Student: What is the target, and where does the binder sit?

Tutor: It is a DUF6884 domain-containing protein from Actinomycetes. The site combines the edge of a beta strand with a neighbouring helical surface that carries hydrophobic and acidic side chains.

Student: Here is the target sequence: MTPISRLEPEQGLIIVSCSREKLVTTASVPALELYQGALTPRLRDHLSPEHRARLRILSGAHGLLHPDDLVGTYERKLRTLGEAQALQVRVSERLTIDLRDEGLRHVLVVLEPLYLAAVESLFDHAPPLTLTLLPNPVDWTGTSTVLSGWGWL

And here is the starting minibinder, 72 residues long: NTGYNGKYPLTVAFEPLVDQLYRYRTPESEQRVRDVIDTLEEAIRRADGRKIIKALIAASDLLDELKAEAAQ

Computed backbone of the complex, before any changes:
């Protein structure tokens, strides 16, 4: 592997979707441990702790989750653009904190198209950001290619 | 896949979605498939984020429709 550049943890952010597949539990658990779909476990297992801290998980029920946020299994599937835009209000409150970091350079977004509407504020960001959109929420190949380019895999 | 919005690079990996649209298209849907793809590519070329999202949603909805038709 010959990465062109290596990003420091604060220079990258990864936004992924929740999944229907979840840990079987009645308790609230860290979001990074809850989702058992195709992408989240691979990211958890292949990223270092400092890079895992840069994950954000988008949930229709819970908004934008950080990896250590305690969540239960309840979920809501978004069905309309209006629902995604309503979710955007909650999402942009948390996302604004991440976007204030002047060190941030790259954001990888791995979300199905409807859920992209919940992160529209990324397009309004004034400082220079490189945005990569992977509209297939289970695209490990695309995700791992981008993260290898960041030097995170 | 890369557009320019006057401030930062934007990359959208839309080719698998386009490939699936072509895979599932029928003679009846061919113009609709071409139209959604053209709209998506233009939005990406202009790096217009809102239009990109709307075009991706439209393309995804059409693909779901075509897959449902193929399953009947």
């Amino acid at each position: 592997m010959t990465p062109i550049s290596r990003l420091e943890p604060e220079q990258g952010l990864i936004i992924v979707s929740c999944s229907r597949e979840k840990l079987v539990t009645t308790a609230s658990v860290p979001a990074l441990e809850l989702y058992q779909g195709a992408l989240t476990p691979r990211l958890r297992d292949h990223l270092s702790p400092e890079h895992r801290a840069r994950l954000r998980i988008l949930s229709g029920a819970h908004g934008l989750l950080h990896p250590d946020d305690l969540v239960g299994t309840y979920e809501r599937k978004l069905r309309t653009l209006g629902e995604a835009q309503a979710l955007q209000v909650r999402v942009s409150e948390r996302l604004t904190i991440d976007l204030r970091d002047e060190g941030l350079r790259h954001v990888l977004v791995v979300l199905e198209p409807l859920y992209l509407a919940a992160v529209e504020s990324l397009f309004d960001h004034a400082p220079p950001l490189t945005l990569t959109l992977l509209p297939n929420p289970v695209d490990w190949t695309g995700t791992s290619t981008v993260l290898s380019g960041w030097g995170w895999l | 896949n890369t557009g320019y919005n006057g401030k930062y690079p934007l990359t959208v990996a839309f080719e698998p979605l386009v490939d699936q649209l072509y895979r599932y298209r029928t003679p009846e849907s061919e113009q609709r498939v071409r139209d959604v793809i053209d709209t998506l590519e233009e939005a990406i070329r202009r790096a217009d984020g809102r239009k990109i999202i709307k075009a991706l949603i439209a393309a995804s909805d059409l693909l779901d429709e075509l897959k449902a038709e193929a399953a009947q």

How do they meet?

Tutor: The binder's second strand pairs with the target's strand at Leu131 and Leu133, while its third helix lies against target residues from Pro113 to Phe123. All structures and mutation effects here are computed, not measured. Each candidate is compared with the incumbent, the best design so far.

Student: Does the candidate with Y8F and L56V bind the target less or more avidly than the start?

Tutor: Far less avidly, by prediction. On the binder's strand, Tyr8 only brushes the target, whereas Phe8 rests against target Pro128 and Leu129. On its helix, Leu56 reaches target Pro113 and Pro135, but the shorter Val56 reaches only Pro113. That lost reach may matter, though the two mutations cannot be separated.

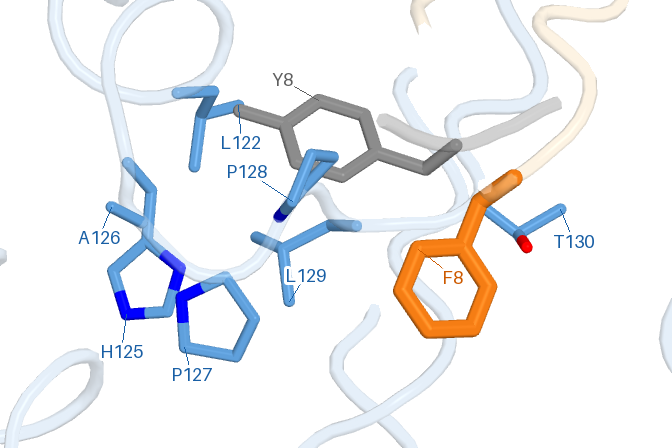
Y8F beside target residues including Pro128 and Leu129, with the old side chain gray, the new one orange and the target's residues blue. Dashes in these pictures mark polar contacts in a single prediction; the discussion ignores those that don't recur across predictions.

Student: If V12W goes into the binder, is the complex more or less stable?

Tutor: Less stable, as modelled. Binder Val12 lies against target Leu133, while Trp12 merely grazes target Glu112 in a different binding arrangement. The indole is probably too bulky for this strand position.

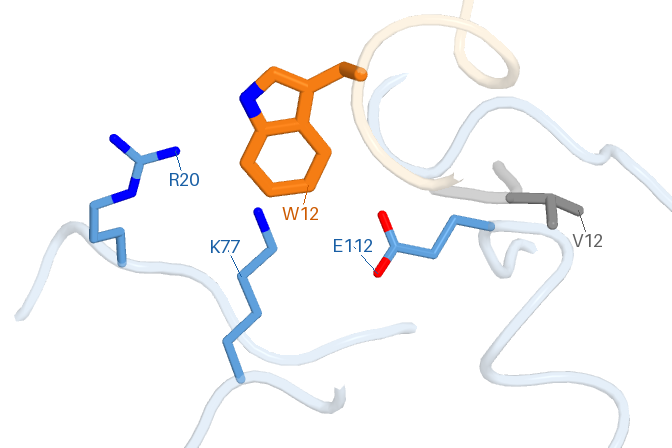
V12W with target Arg20, Lys77 and Glu112, the old binder laid onto the new pose.

Student: Is the candidate with K7Y, L10E and G49S a tighter or a looser binder than the incumbent?

Tutor: Much looser, in the prediction. Binder Tyr7 gains contact with target Phe123 and Leu131, and Ser49 hydrogen-bonds to target Glu120 and Asp124. But Glu10 loses the leucine's hold on target Phe123, Leu131 and Leu133, the binder shifts, and its Thr11 stops pairing with the target's strand. Placing a charge in a hydrophobic patch is a likely cause.

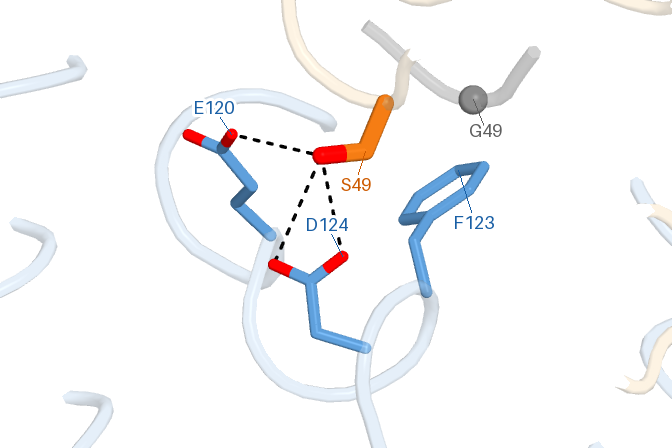
G49S with target Glu120, Phe123 and Asp124.

Student: With P9V, G49V and I53M, does it bind less or more avidly?

Tutor: Less avidly, as computed. Binder Val9 has the amide hydrogen that proline lacks and adds a backbone bond to target Leu129, while Val49 meets target Phe123. However, binder Met53 keeps only target Leu116 and Ala117, where isoleucine also touches Glu120 and Phe123. Poorer helix packing may outweigh the added bond.

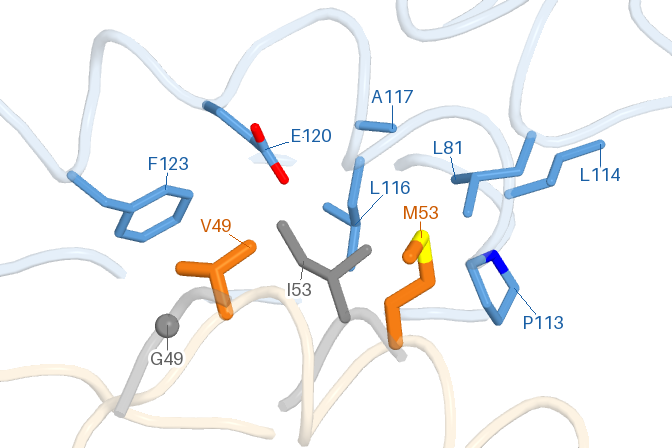
I53M and G49V among target residues including Leu116, Ala117, Glu120 and Phe123.

Student: Would G49N and S60A make the complex more or less stable?

Tutor: Less stable is the prediction. Binder Asn49 presses on target Phe123, which glycine hardly reaches, and Ala60 keeps serine's contact with target Pro113. Binder Leu56 loses target Pro135, so the helix may sit a little differently, through either mutation.

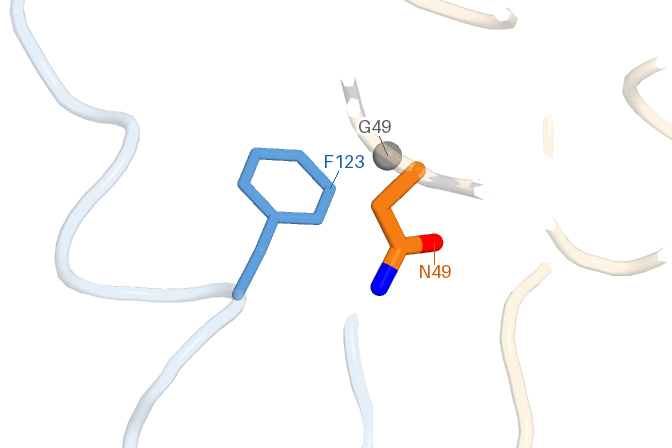
G49N next to target Phe123.

Student: Is the Y8V candidate tighter or looser?

Tutor: It is predicted to be tighter, and becomes the incumbent. Where the binder's tyrosine only skims the surface, Val8 settles against target Phe123 and Leu131. Valine is hydrophobic and favors strands, which plausibly suits this spot.

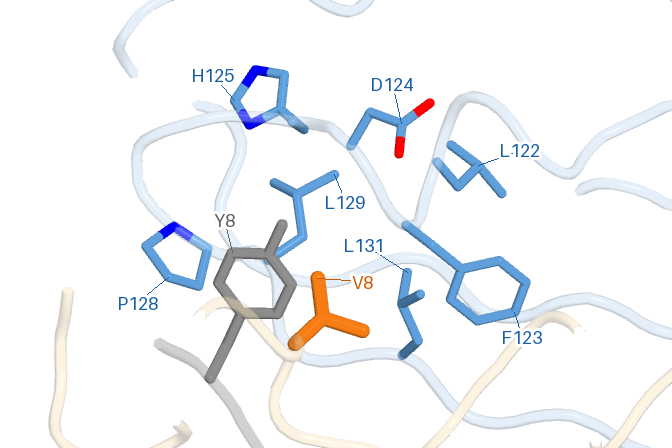
Y8V with target residues including Phe123, Leu129 and Leu131.

Student: Does adding R50M and I53K make it bind less or more avidly?

Tutor: Far less avidly, the prediction says. In the incumbent, Arg50 forms salt bridges with target Glu120 and Asp124, and Ile53 nestles against target Leu116, Ala117 and Phe123. The candidate cannot be placed reliably, so its contacts are unknown. Removing the bridging charge and putting lysine on a hydrophobic surface could both hurt.

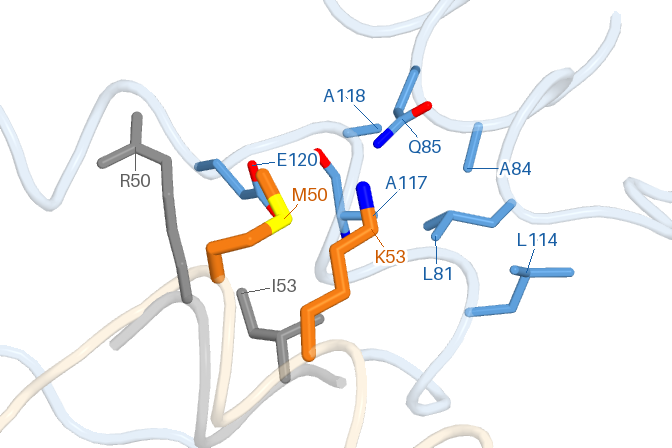
I53K and R50M laid onto the earlier design's pose, near target residues including Leu114, Ala117 and Glu120.

Student: If G49E and R50A go in, is the complex more or less stable?

Tutor: Much less stable, as modelled. Binder Ala50 has no lasting contact to replace arginine's salt bridges, and Glu49 lies against target Phe123. Losing a positive charge and adding a negative one near target Glu120 and Asp124 looks unfavorable, though neither mutation is isolated.

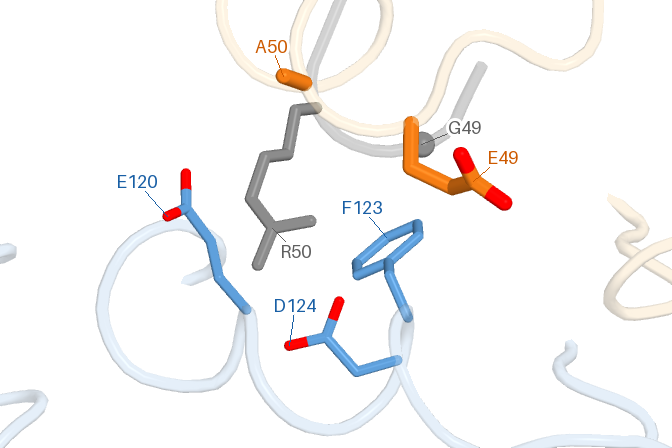
R50A and G49E with target Glu120, Phe123 and Asp124.

Student: And G49L alone, tighter or looser?

Tutor: Looser, by prediction. Binder Leu49 gains contact with target Phe123, but binder Leu10 loses its own contact with that ring. A side chain here may compete with the strand for the same surface.

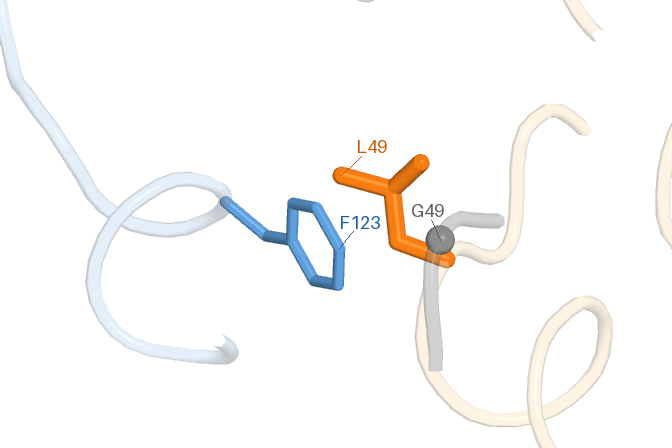
G49L beside target Phe123.

Student: Does the V8W candidate bind less or more avidly?

Tutor: It is expected to bind less avidly. Binder Val8 touches target Phe123 and Leu131, whereas Trp8 finds no consistent partner and the binder shifts. The fused rings may not fit the space.

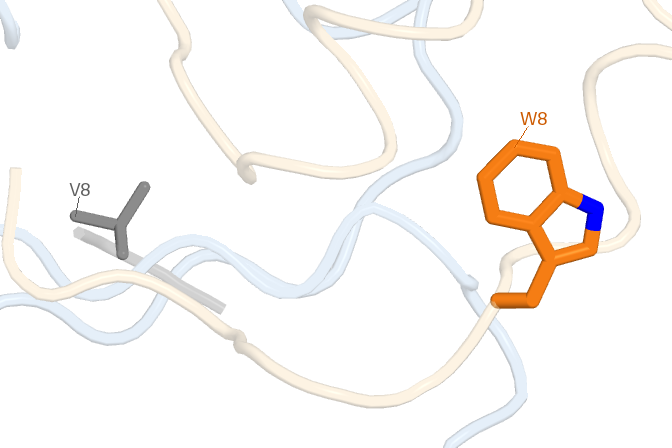
V8W with the old binder laid onto the new pose and no target residue near enough to draw.

Student: Would L10F, T11Y and V12F leave the complex more or less stable?

Tutor: Far less stable, as computed. In the incumbent this stretch covers target Phe123 and Leu131 through Leu133, with Thr11 supplying backbone hydrogen bonds. None of the new aromatic residues holds a contact, and the binder sits differently. Their combined bulk probably prevents strand pairing.

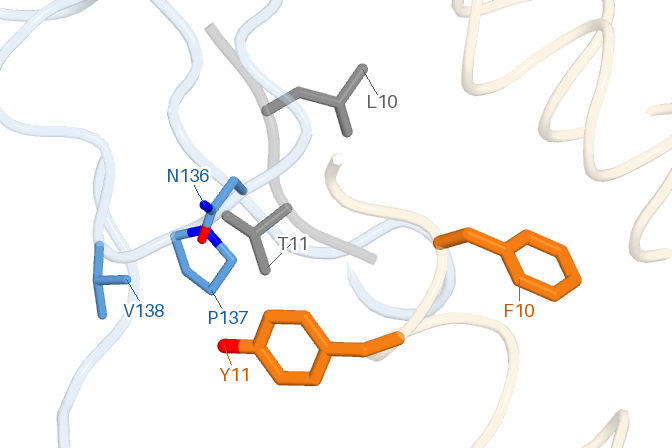
T11Y and L10F with target Asn136, Pro137 and Val138, the old binder laid onto the new pose.

Student: Is P9V with G49L tighter or looser than the incumbent?

Tutor: Looser, in the prediction. Binder Val9 adds a backbone bond to target Leu129 but gives up proline's packing. Binder Leu49 meets target Glu120 and Phe123, and Lys7 reaches target Asp124. Meanwhile binder Arg50 loses its bridge to Asp124 and its packing on Glu120, and Ile53 loses Phe123. The leucine seems to displace useful neighbours.

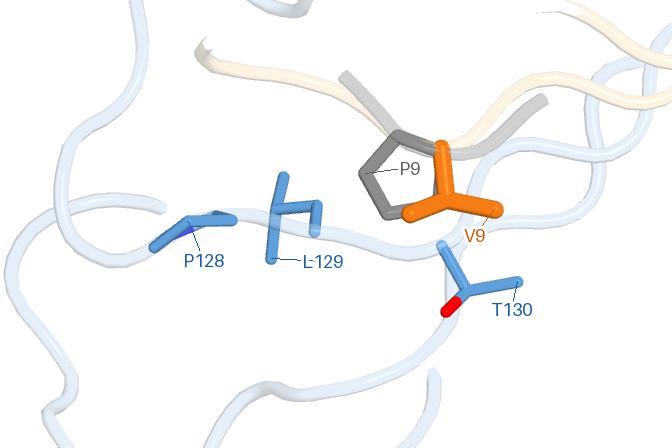
P9V with target Pro128, Leu129 and Thr130.

Student: With V8Y, P9R and K54R, does it bind less or more avidly?

Tutor: More avidly, as modelled, and all three carry forward. Binder Arg9 makes backbone bonds to target Leu129 and Leu131, where proline bonds only to Leu131. Binder Tyr8 keeps valine's partners and adds Leu129. Unlike lysine, binder Arg54 reaches target Leu81 and forms a salt bridge with Glu120, although binder Thr11 loses target Thr132. Tyrosine may fit better once the adjacent proline is gone, but no single mutation can take the credit.

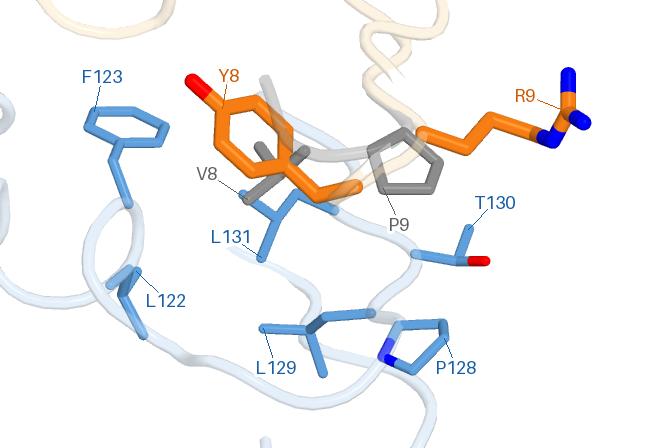
P9R and V8Y with target residues including Phe123, Leu129 and Leu131.

Student: If L10I and A13D go in, is the complex more or less stable?

Tutor: More stable, by prediction, so this is the new incumbent. Binder Ile10 keeps target Phe123 and Leu133 but releases Leu131. Binder Asp13 keeps alanine's backbone bond to Leu133, despite a like charge nearby on target Asp139. Binder Tyr8 gains a hydrogen bond to the Phe123 backbone, and Arg9 and Thr11 gain target Thr130 and Thr132 respectively, while Leu56 loses target Pro135. Beta-branched isoleucine might steady the strand, but the contacts do not settle which mutation helps.

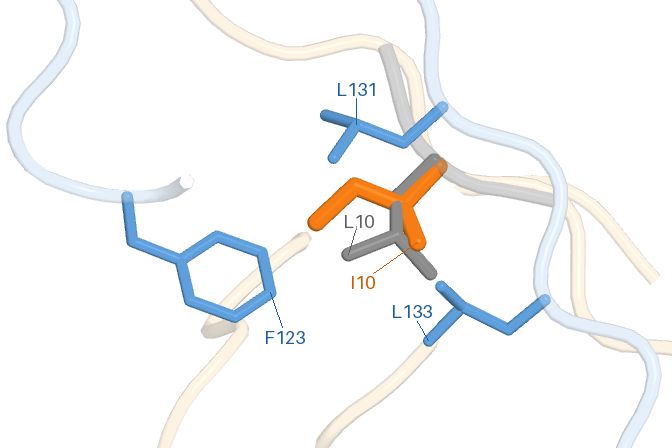
L10I with target Phe123, Leu131 and Leu133.

Student: Is the candidate with Y8S and R50Y tighter or looser?

Tutor: Looser, as computed. Binder Ser8 loses tyrosine's packing and its hydrogen bonds to the target backbone, and binder Lys7 loses a backbone bond to target Leu129. Binder Tyr50 still touches target Glu120 and hydrogen-bonds to Asp124, but cannot form salt bridges. Either loss could outweigh binder Ile10 gaining target Leu131.

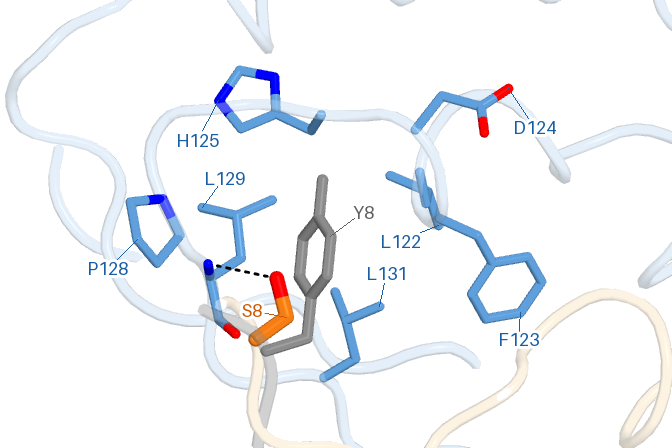
Y8S with target residues including Phe123, His125, Pro128 and Leu129.

Student: With Y8N and I10W, does it bind less or more avidly?

Tutor: Far less avidly, in the prediction. Binder Asn8 hydrogen-bonds to the backbone of target Leu122, Phe123 and Leu129, and Trp10 adds target Leu131 to isoleucine's partners. Tyrosine's packing against Phe123 disappears, as does binder Lys7's backbone bond to Leu129. These contacts do not fully explain so large a drop.

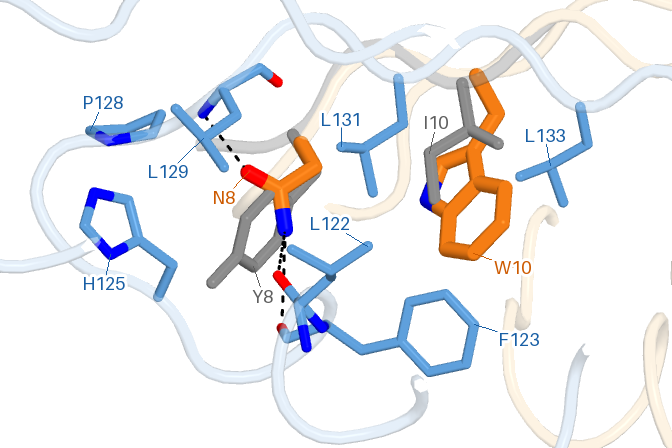
Y8N and I10W with target residues including Phe123, Leu129, Leu131 and Leu133.

Student: Which design is best overall?

Tutor: The one carrying P9R, L10I, A13D and K54R, with its original Tyr8 restored. It is predicted to bind far better than the start, with a confidently modelled interface. Its sequence is: NTGYNGKYRITVDFEPLVDQLYRYRTPESEQRVRDVIDTLEEAIRRADGRKIIRALIAASDLLDELKAEAAQ

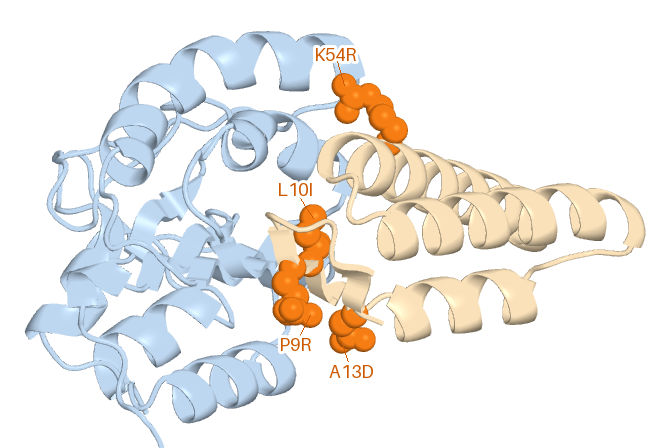
The whole final complex, with the target pale blue, the binder pale orange and the side chains that differ from the start as orange spheres.

Student: So what does this target want from a binder?

Tutor: The predictions favor a binder whose residues 7 to 13 pair with the backbone of target Leu129, Leu131 and Leu133. Binder position 8 should lie against target Phe123 and Leu131, as valine does beside Pro9 and tyrosine does beside Arg9. Moderate hydrophobic side chains, such as Ile10 and Val12, cover target Leu133.

On the binder's helix, they favor Arg50 and Arg54 facing the target's acidic patch of Glu120 and Asp124, Ile53 on its hydrophobic surface, and Leu56, Ile57 and Ser60 around target Pro113. Binder position 49 is best left as glycine, since every candidate replacing it fares worse, though only leucine appears alone.

They disfavor tryptophan or a run of aromatics on the binder's strand and, judging from combined mutations, a charge at position 10 or 53 or the loss of Arg50. A new contact tends not to help when it costs the strand pairing or the existing packing around target Phe123.